The target is a helix-turn-helix protein from Photorhabdus.

Target sequence: MDRELLNLRQKLTSAQWSQIAKMSGTTTAYLNQIAHGFRRPSVSLSQRIEDATVAICPDMAIRKESLAFAPMRRVAK

Starting nanobody, numbered sequentially along the chain: EVQLVESGGGLVQPGGSLRLSCTASGMIFNVIVTGWYRQAPGNQRELAATIVRDGNIFYADSVKGRFTISRDKNTVYLQMNSLKPEDTAVYYCHLAIYISSSTPRNYWGQGTQVTVSS

A model of the two together, with the target as the first chain:
Amino acid sequence: MDRELLNLRQKLTSAQWSQIAKMSGTTTAYLNQIAHGFRRPSVSLSQRIEDATVAICPDMAIRKESLAFAPMRRVAK
Amino acid sequence: EVQLVESGGGLVQPGGSLRLSCTASGMIFNVIVTGWYRQAPGNQRELAATIVRDGNIFYADSVKGRFTISRDKNTVYLQMNSLKPEDTAVYYCHLAIYISSSTPRNYWGQGTQVTVSS
Repeated sequence: MDRELLNLRQKLTSAQWSQIAKMSGTTTAYLNQIAHGFRRPSVSLSQRIEDATVAICPDMAIRKESLAFAPMRRVAK
Repeated sequence: EVQLVESGGGLVQPGGSLRLSCTASGMIFNVIVTGWYRQAPGNQRELAATIVRDGNIFYADSVKGRFTISRDKNTVYLQMNSLKPEDTAVYYCHLAIYISSSTPRNYWGQGTQVTVSS
């Protein structure tokens, strides 16, 4: 399922989203780019994002495989 | 199979201290995170402090500098200093482990009440 991270973002408060970015060692801007499909995170960042979602929103945690293998958004659109 | 038992809550005056403990019974392996959530009346449950698999510690901004999380084997502790009325909540222990190579399983304690009365 593409854009699971974007769907999660829509269910979280901005504070929770910021906490996920901070805990992952990235910025909210970069996390937004990942969520919208403009960037594919590294394996290590994907793991840190999974760990952060487990910590911040355990019932809605995102798996690293969902991030690493998600379809990328096409630049032409 | 895994059960978490919290203890150490209670009633304390502002500025006081409490130490929460959470002991896991059962087999613990492949820990992702372990930590403490809290829920005040009328609010959503929020993360207070957690230890991530790599040993890194994260605190919510509202408790940073006042709370200290630590772990010894199957027990996680939360030392709460300089307590404020805003810290009044039910505190829940949280443990997440992998039960397979990539499938997290969450465990929660029953909750322990912390009341900071002015």

All structures here, and all effects on binding, are computed rather than measured.

## Round 1

The first swap is Ile32Leu in the binder's CDR1, where isoleucine rests against target Asp51 and Val54. Computed binding is essentially unchanged, so the starting nanobody remains the parent sequence. Leucine keeps the same partners, suggesting that either aliphatic shape fits.

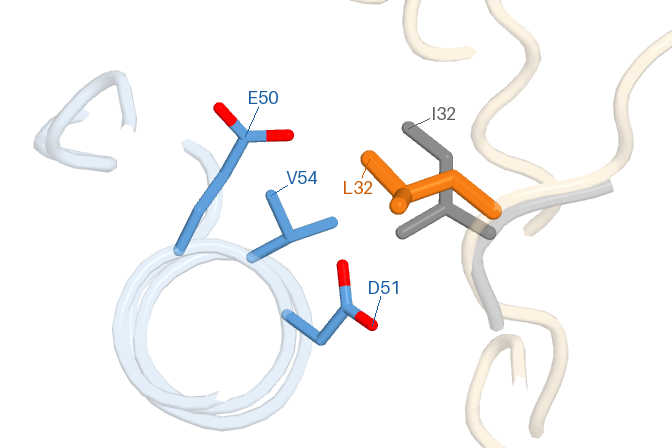
Ile32Leu near target Glu50, Asp51 and Val54, with the old side chain gray, the new one orange and target residues blue. Each close-up shows one of several predicted models, with close polar atoms joined by dashes; some don't hold up in repeat predictions, and the text doesn't count them.

## Round 2

Val52Tyr in CDR2 is paired with Tyr98Phe in CDR3. Val52 touches target Asp51, while Tyr98 hydrogen-bonds to target Gln47 and Glu50. The pair is predicted to impair binding and is dropped.

Tyr52 meets target Met23 instead of Asp51, and Phe98, lacking the hydroxyl, loses the hydrogen bonds and only grazes Glu50. Either the added bulk or the missing hydroxyl could be responsible.

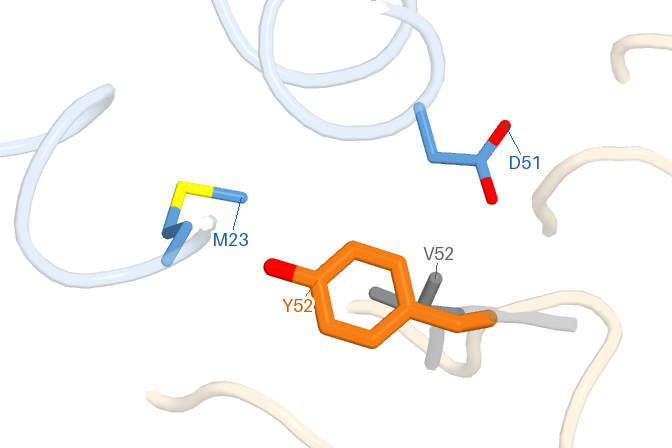
Val52Tyr with target Met23 and Asp51.

## Round 3

Ile28Val shortens a CDR1 side chain that has no stable contact with the target. Predicted binding holds level, and the parent sequence stands. Valine does not engage the target either, which probably explains the indifference.

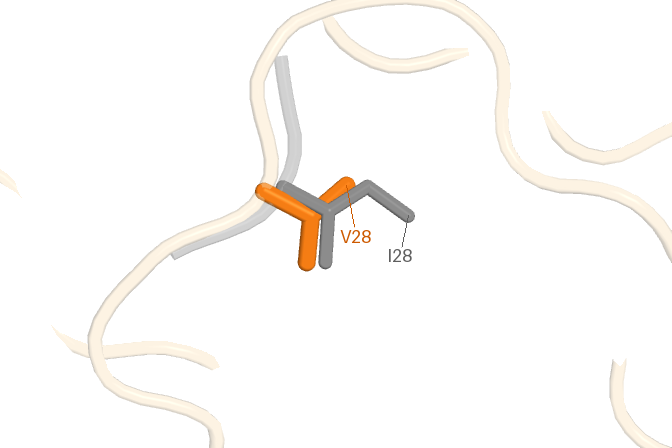
Ile28Val, with no target residue near enough to draw.

## Round 4

Arg53Asn and Phe58Leu both fall in CDR2. Arg53 forms a salt bridge with target Asp51, and Phe58 lies across target Gln19, Lys22 and Met23. Computed binding goes down, and neither swap is kept.

Asn53 makes no lasting contact, and Leu58 retains only Met23. Both the lost charge pair and the reduced coverage of the target helix are plausible costs.

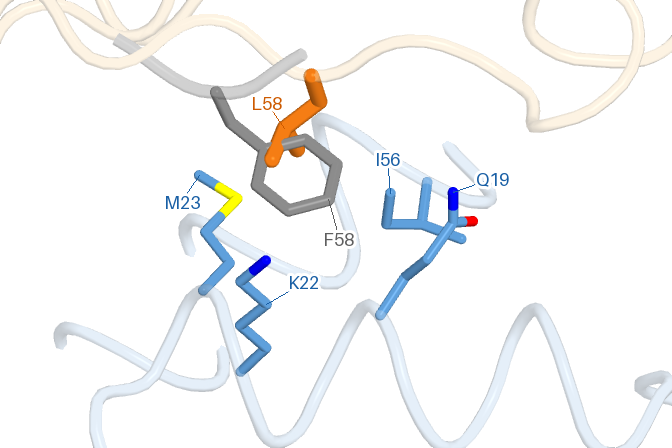
Phe58Leu with target Gln19, Lys22, Met23 and Ile56.

## Round 5

Arg53Leu replaces the arginine paired with target Asp51, while Ser101Tyr enlarges a CDR3 residue with no regular partner. This variant is predicted to bind far more weakly and is discarded. It cannot be placed reliably on the target, so there are no contacts from which to explain the loss.

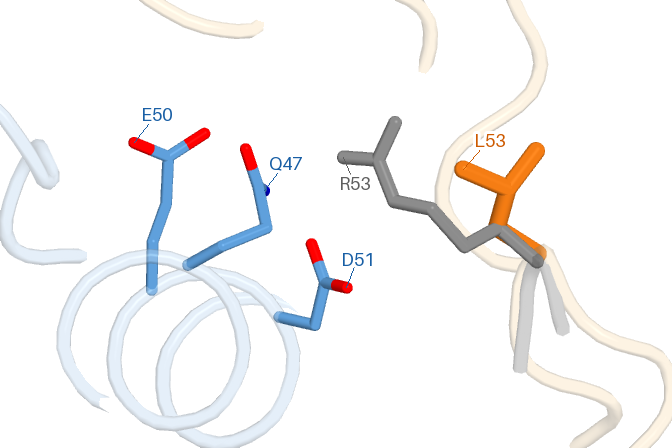
Arg53Leu with target Gln47, Glu50 and Asp51.

## Round 6

Arg53Glu, made alone, reverses the charge facing target Asp51. The swap is predicted to impair binding, leaving the parent sequence in place. Glu53 finds no stable partner. The likely cost is a salt bridge lost with little in return, perhaps compounded by repulsion from target Glu50 and Asp51.

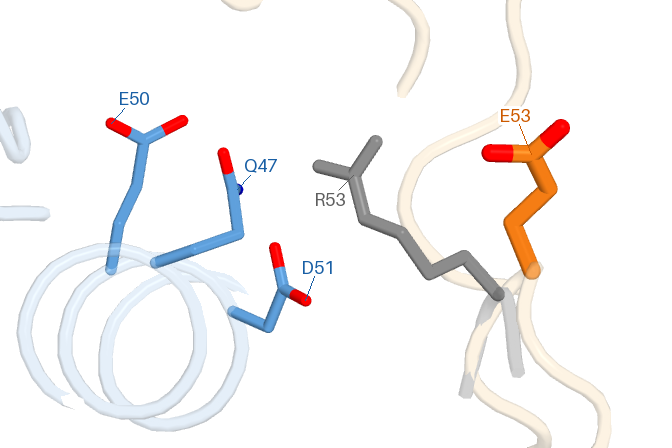
Arg53Glu beside target Gln47, Glu50 and Asp51.

## Round 7

Arg53Phe exchanges the same partner of target Asp51 for an aromatic residue. Computed binding goes down, and the swap is set aside. The ring only brushes Asp51, and binder Val52 loses its contact with that residue. Hydrophobic bulk here apparently does not make up for the salt bridge.

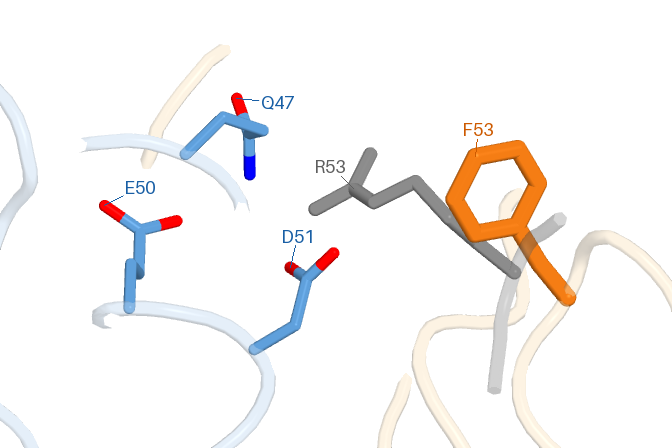
Arg53Phe near target Gln47, Glu50 and Asp51.

## Round 8

Ile28Val returns, now with Ile97Arg in CDR3. Neither isoleucine has a persistent target contact. Together the swaps are predicted to improve binding, and the variant becomes the parent sequence.

Neither new residue engages the target, although binder Arg53 gains a salt bridge to target Glu50. Because Ile28Val alone was neutral, Ile97Arg is the likelier contributor, perhaps through loop shape or long-range attraction to the acidic patch. The contacts do not settle this, since the same bridge also appears in round 1 without benefit.

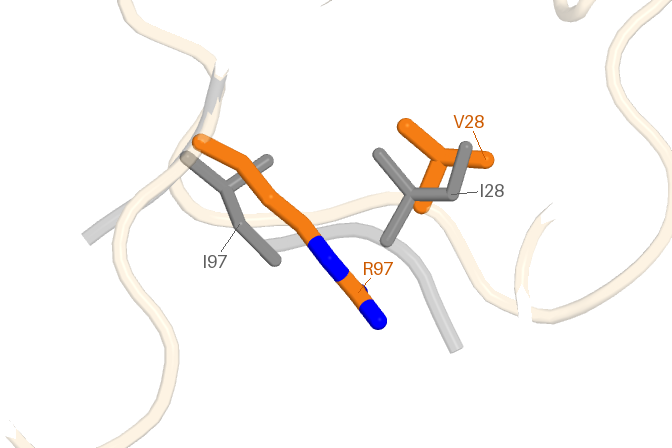
Ile28Val and Ile97Arg, with no target residue near enough to draw.

## Round 9

Tyr59Leu in CDR2 accompanies His94Phe in CDR3. Tyr59 lightly touches target Gln19, and His94 sits against target Pro58. Computed binding goes down sharply, so both swaps are dropped.

Leu59 has no stable contact, Phe94 still meets Pro58, and binder Arg53 loses its bridge to target Glu50. These modest changes do not readily explain so large a loss. Tyr59 or His94 may help support the binder's own structure.

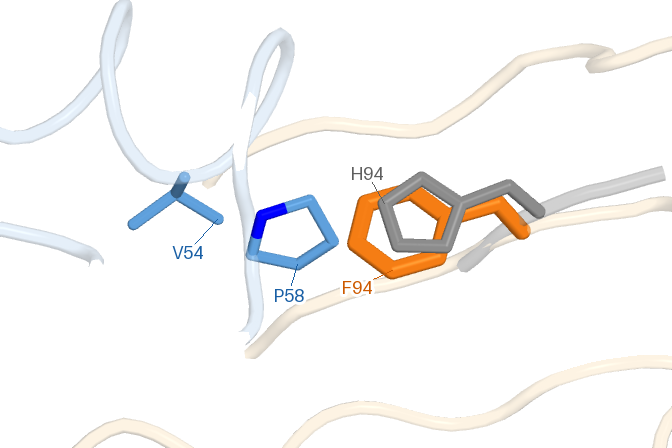
His94Phe with target Val54 and Pro58.

## Round 10

Arg53Gly removes the side chain now bridging target Glu50 and Asp51, and Pro104Ile replaces a CDR3 proline that skims target Val54. The variant is predicted to bind more tightly, and both swaps enter the parent sequence.

Gly53 has no lasting contact, but Ile104 lies against target Glu50 and Arg63. Binder Tyr98 also gains hydrogen bonds to target Gln47 and Lys64 and closer contact with Glu50. A better-seated CDR3 may outweigh the lost salt bridges, or glycine may let CDR2 relax. Neither swap is tested alone, so neither can take the credit.

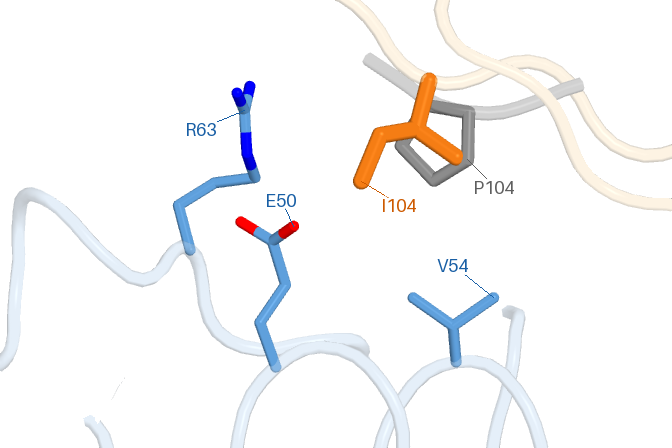
Pro104Ile with target Glu50, Val54 and Arg63.

## Round 11

Thr50Tyr enlarges a CDR2 residue in marginal contact with target Met23 and Ala55. There is no appreciable change in computed binding, and the swap is not kept. Tyr50 settles against Ala55, and binder Tyr37 gains a hydrogen bond to the backbone of target Ile56, while binder Ile104 loses target Glu50. The gains and losses may cancel.

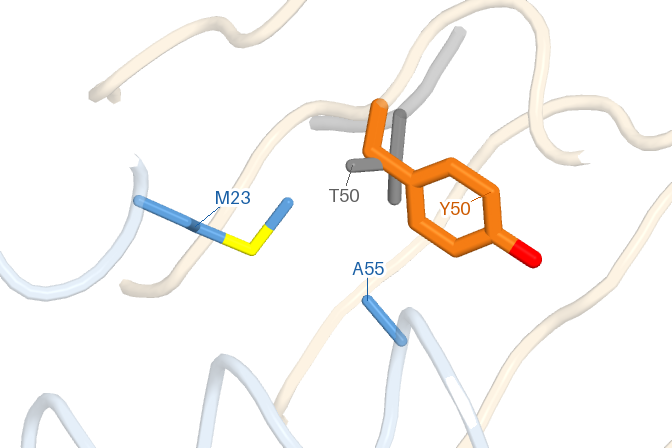
Thr50Tyr with target Met23 and Ala55.

## Round 12

Phe58Tyr is combined with Asn106Glu in CDR3. In the parent sequence, Phe58 contacts target Met23 and Asn106 hydrogen-bonds to the backbone of target Pro58. The combination is predicted to impair binding severely and is rejected.

Tyr58 keeps Met23 and adds a hydrogen bond to its backbone. Glu106 touches Pro58 but loses the hydrogen bond and sits near target Asp59, while binder His94 parts from Pro58. Repulsion between the acids is a plausible cause, though a cost from Tyr58 cannot be excluded.

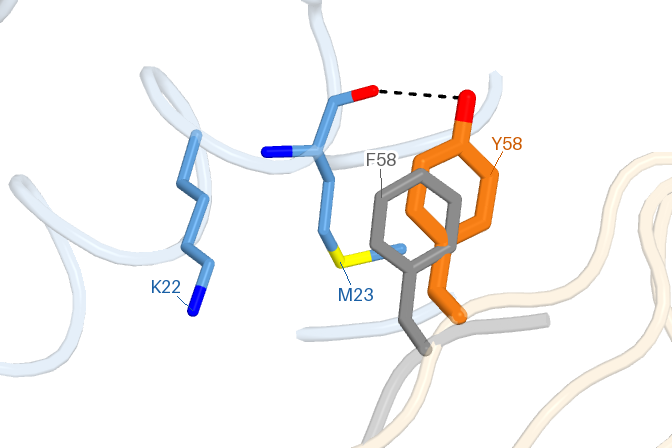
Phe58Tyr with target Lys22 and Met23.

## Round 13

Val52Thr puts a hydroxyl in place of a methyl group on the CDR2 residue touching target Asp51. Computed binding goes up, making this the new parent sequence.

Thr52 keeps the Asp51 contact. Binder Thr50 closes in on target Met23 and Ala55, Tyr98 reaches target Arg63, and the binder's Lys64 no longer sits near the like-charged target Lys22, although Ile104 loses target Glu50. Threonine probably suits the site because it retains valine's compact, branched shape while being more polar beside a carboxylate.

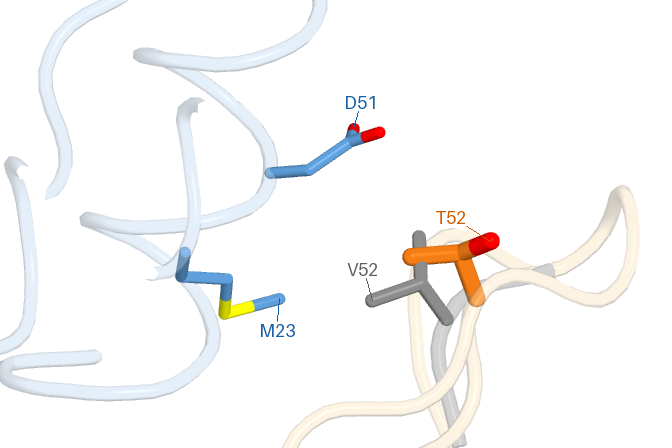
Val52Thr with target Met23 and Asp51.

## Round 14

Ile32Pro and Phe58Lys are made together. Ile32 contacts target Asp51 and Val54, and Phe58 covers target Gln19, Lys22 and Met23. The result is predicted to bind much more weakly and is not carried forward.

Pro32 scarcely reaches Asp51, and Lys58 keeps only Met23. Proline may distort CDR1, while lysine gives up a broad ring and brings positive charge toward target Lys22. Their separate contributions are unknown.

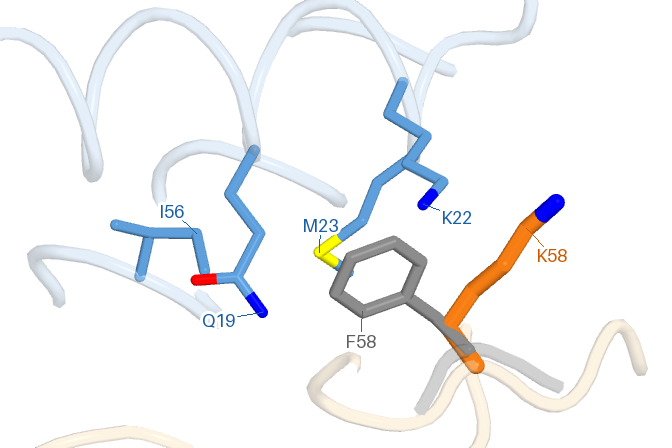
Phe58Lys with target Gln19, Lys22, Met23 and Ile56.

## Round 15

Thr52Asn comes with Ser102Tyr in CDR3. Thr52 touches target Asp51, and the backbone of Ser102 hydrogen-bonds to target Arg63. Computed binding goes down steeply, and the parent sequence is retained.

Asn52 forms a hydrogen bond to Asp51 and Tyr102 preserves the backbone bond, while binder Thr50 loses target Met23. These contacts do little to explain the size of the drop, but they show that a new hydrogen bond need not mean tighter predicted binding.

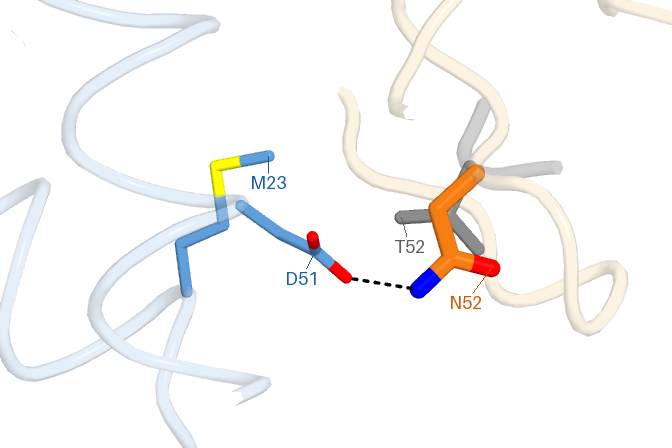
Thr52Asn with target Met23 and Asp51.

## Round 16

Ser102Tyr is now made alone, at the residue whose backbone holds target Arg63. Predicted binding stays about the same, and serine is kept. The hydrogen bond persists, presumably because it does not depend on the side chain. This points to Thr52Asn as the main liability in round 15, perhaps because asparagine lacks threonine's compact shape.

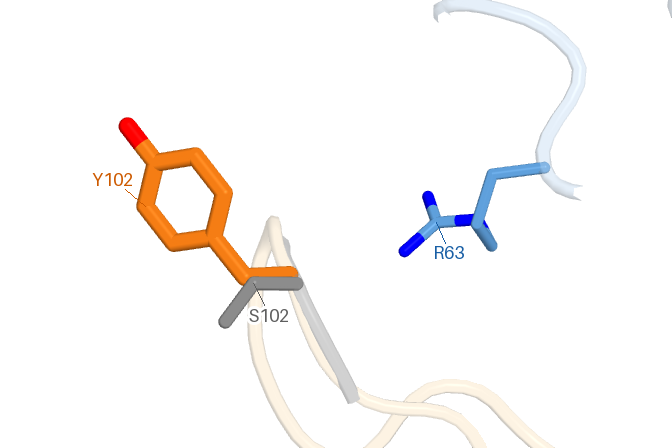
Ser102Tyr with target Arg63.

## Round 17

Thr50Arg is paired with Ile104Leu. Thr50 nestles against target Met23 and Ala55, and Ile104 against target Arg63. The swaps are predicted to impair binding greatly, and both are dropped.

No dependable model of this complex emerges. A long, charged arginine might be poorly suited to the nonpolar patch, but there are no contacts to confirm this or to clear Leu104.

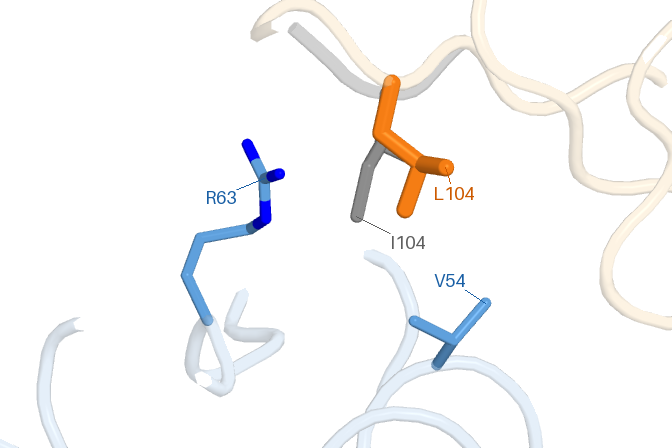
Ile104Leu, with the variant laid onto the parent sequence's pose, near target Val54 and Arg63.

## Round 18

His94Glu puts an acid in place of the CDR3 ring that rests on target Pro58. Computed binding goes down, so histidine stays. Glu94 leaves Pro58 and only grazes target Val54. Binder Asn106 also loses its hydrogen bond to the Pro58 backbone, and Thr50 loses target Ala55, suggesting that histidine helps seat this stretch of the target.

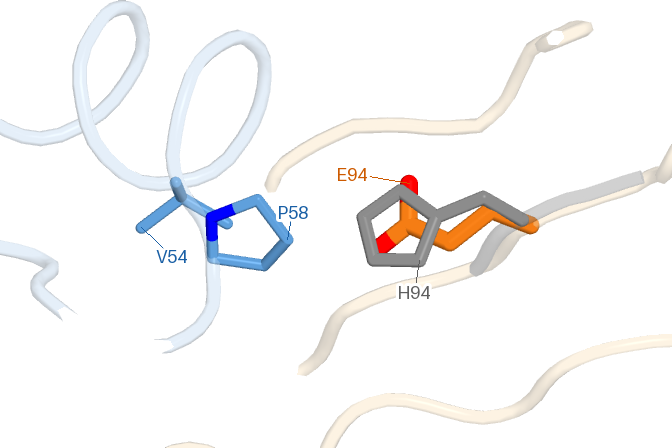
His94Glu with target Val54 and Pro58.

## The final design

The best design is the parent sequence from round 13, carrying Ile28Val, Val52Thr, Arg53Gly, Ile97Arg and Pro104Ile. It is predicted to bind far more tightly than the starting nanobody, and its interface is modelled with confidence.

Final sequence: EVQLVESGGGLVQPGGSLRLSCTASGMVFNVIVTGWYRQAPGNQRELAATITGDGNIFYADSVKGRFTISRDKNTVYLQMNSLKPEDTAVYYCHLARYISSSTIRNYWGQGTQVTVSS

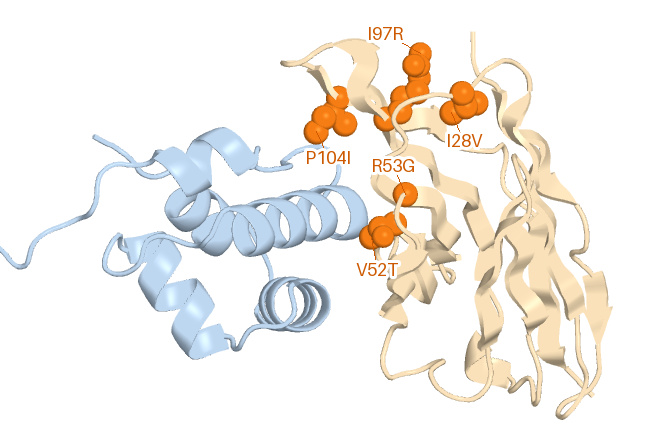
The final complex, with the target pale blue, the binder pale orange and side chains that differ from the start as orange spheres.

## What the predictions favor

Along the target helix bearing Asp51, Val54 and Ala55, the predictions favor compact binder side chains: Ile32, Val33, Thr50 and Thr52. Threonine is the best residue tried at 52, while leucine is tolerated at 32 and tyrosine at 50. Framework Tyr37 and Leu47 also hold target Ala55. Nearby, binder Phe58 spreads its ring over target Gln19, Lys22 and Met23, and binder Asp61 pairs with Lys22.

Target Pro58 is met by the rings of binder His94 and Trp108, with neutral Asn106 bonding to its backbone. Binder Tyr98 hydrogen-bonds to target Gln47, Glu50 and Lys64. Target Arg63 is held by the aliphatic Ile104 and the backbones of Ser101 and Ser102, and position 102 also accepts tyrosine.

The predictions argue against glutamate at binder positions 53 and 94, phenylalanine at 53 and probably asparagine at 52. The Arg53 salt bridges can be spared, but this is seen only with Gly53 and Ile104 together. Other swaps, including Ile32Pro, Thr50Arg, Val52Tyr, His94Phe, Tyr98Phe, Asn106Glu and the replacements of Phe58, are tried only in pairs that fare poorly, so they warrant caution without being individually to blame.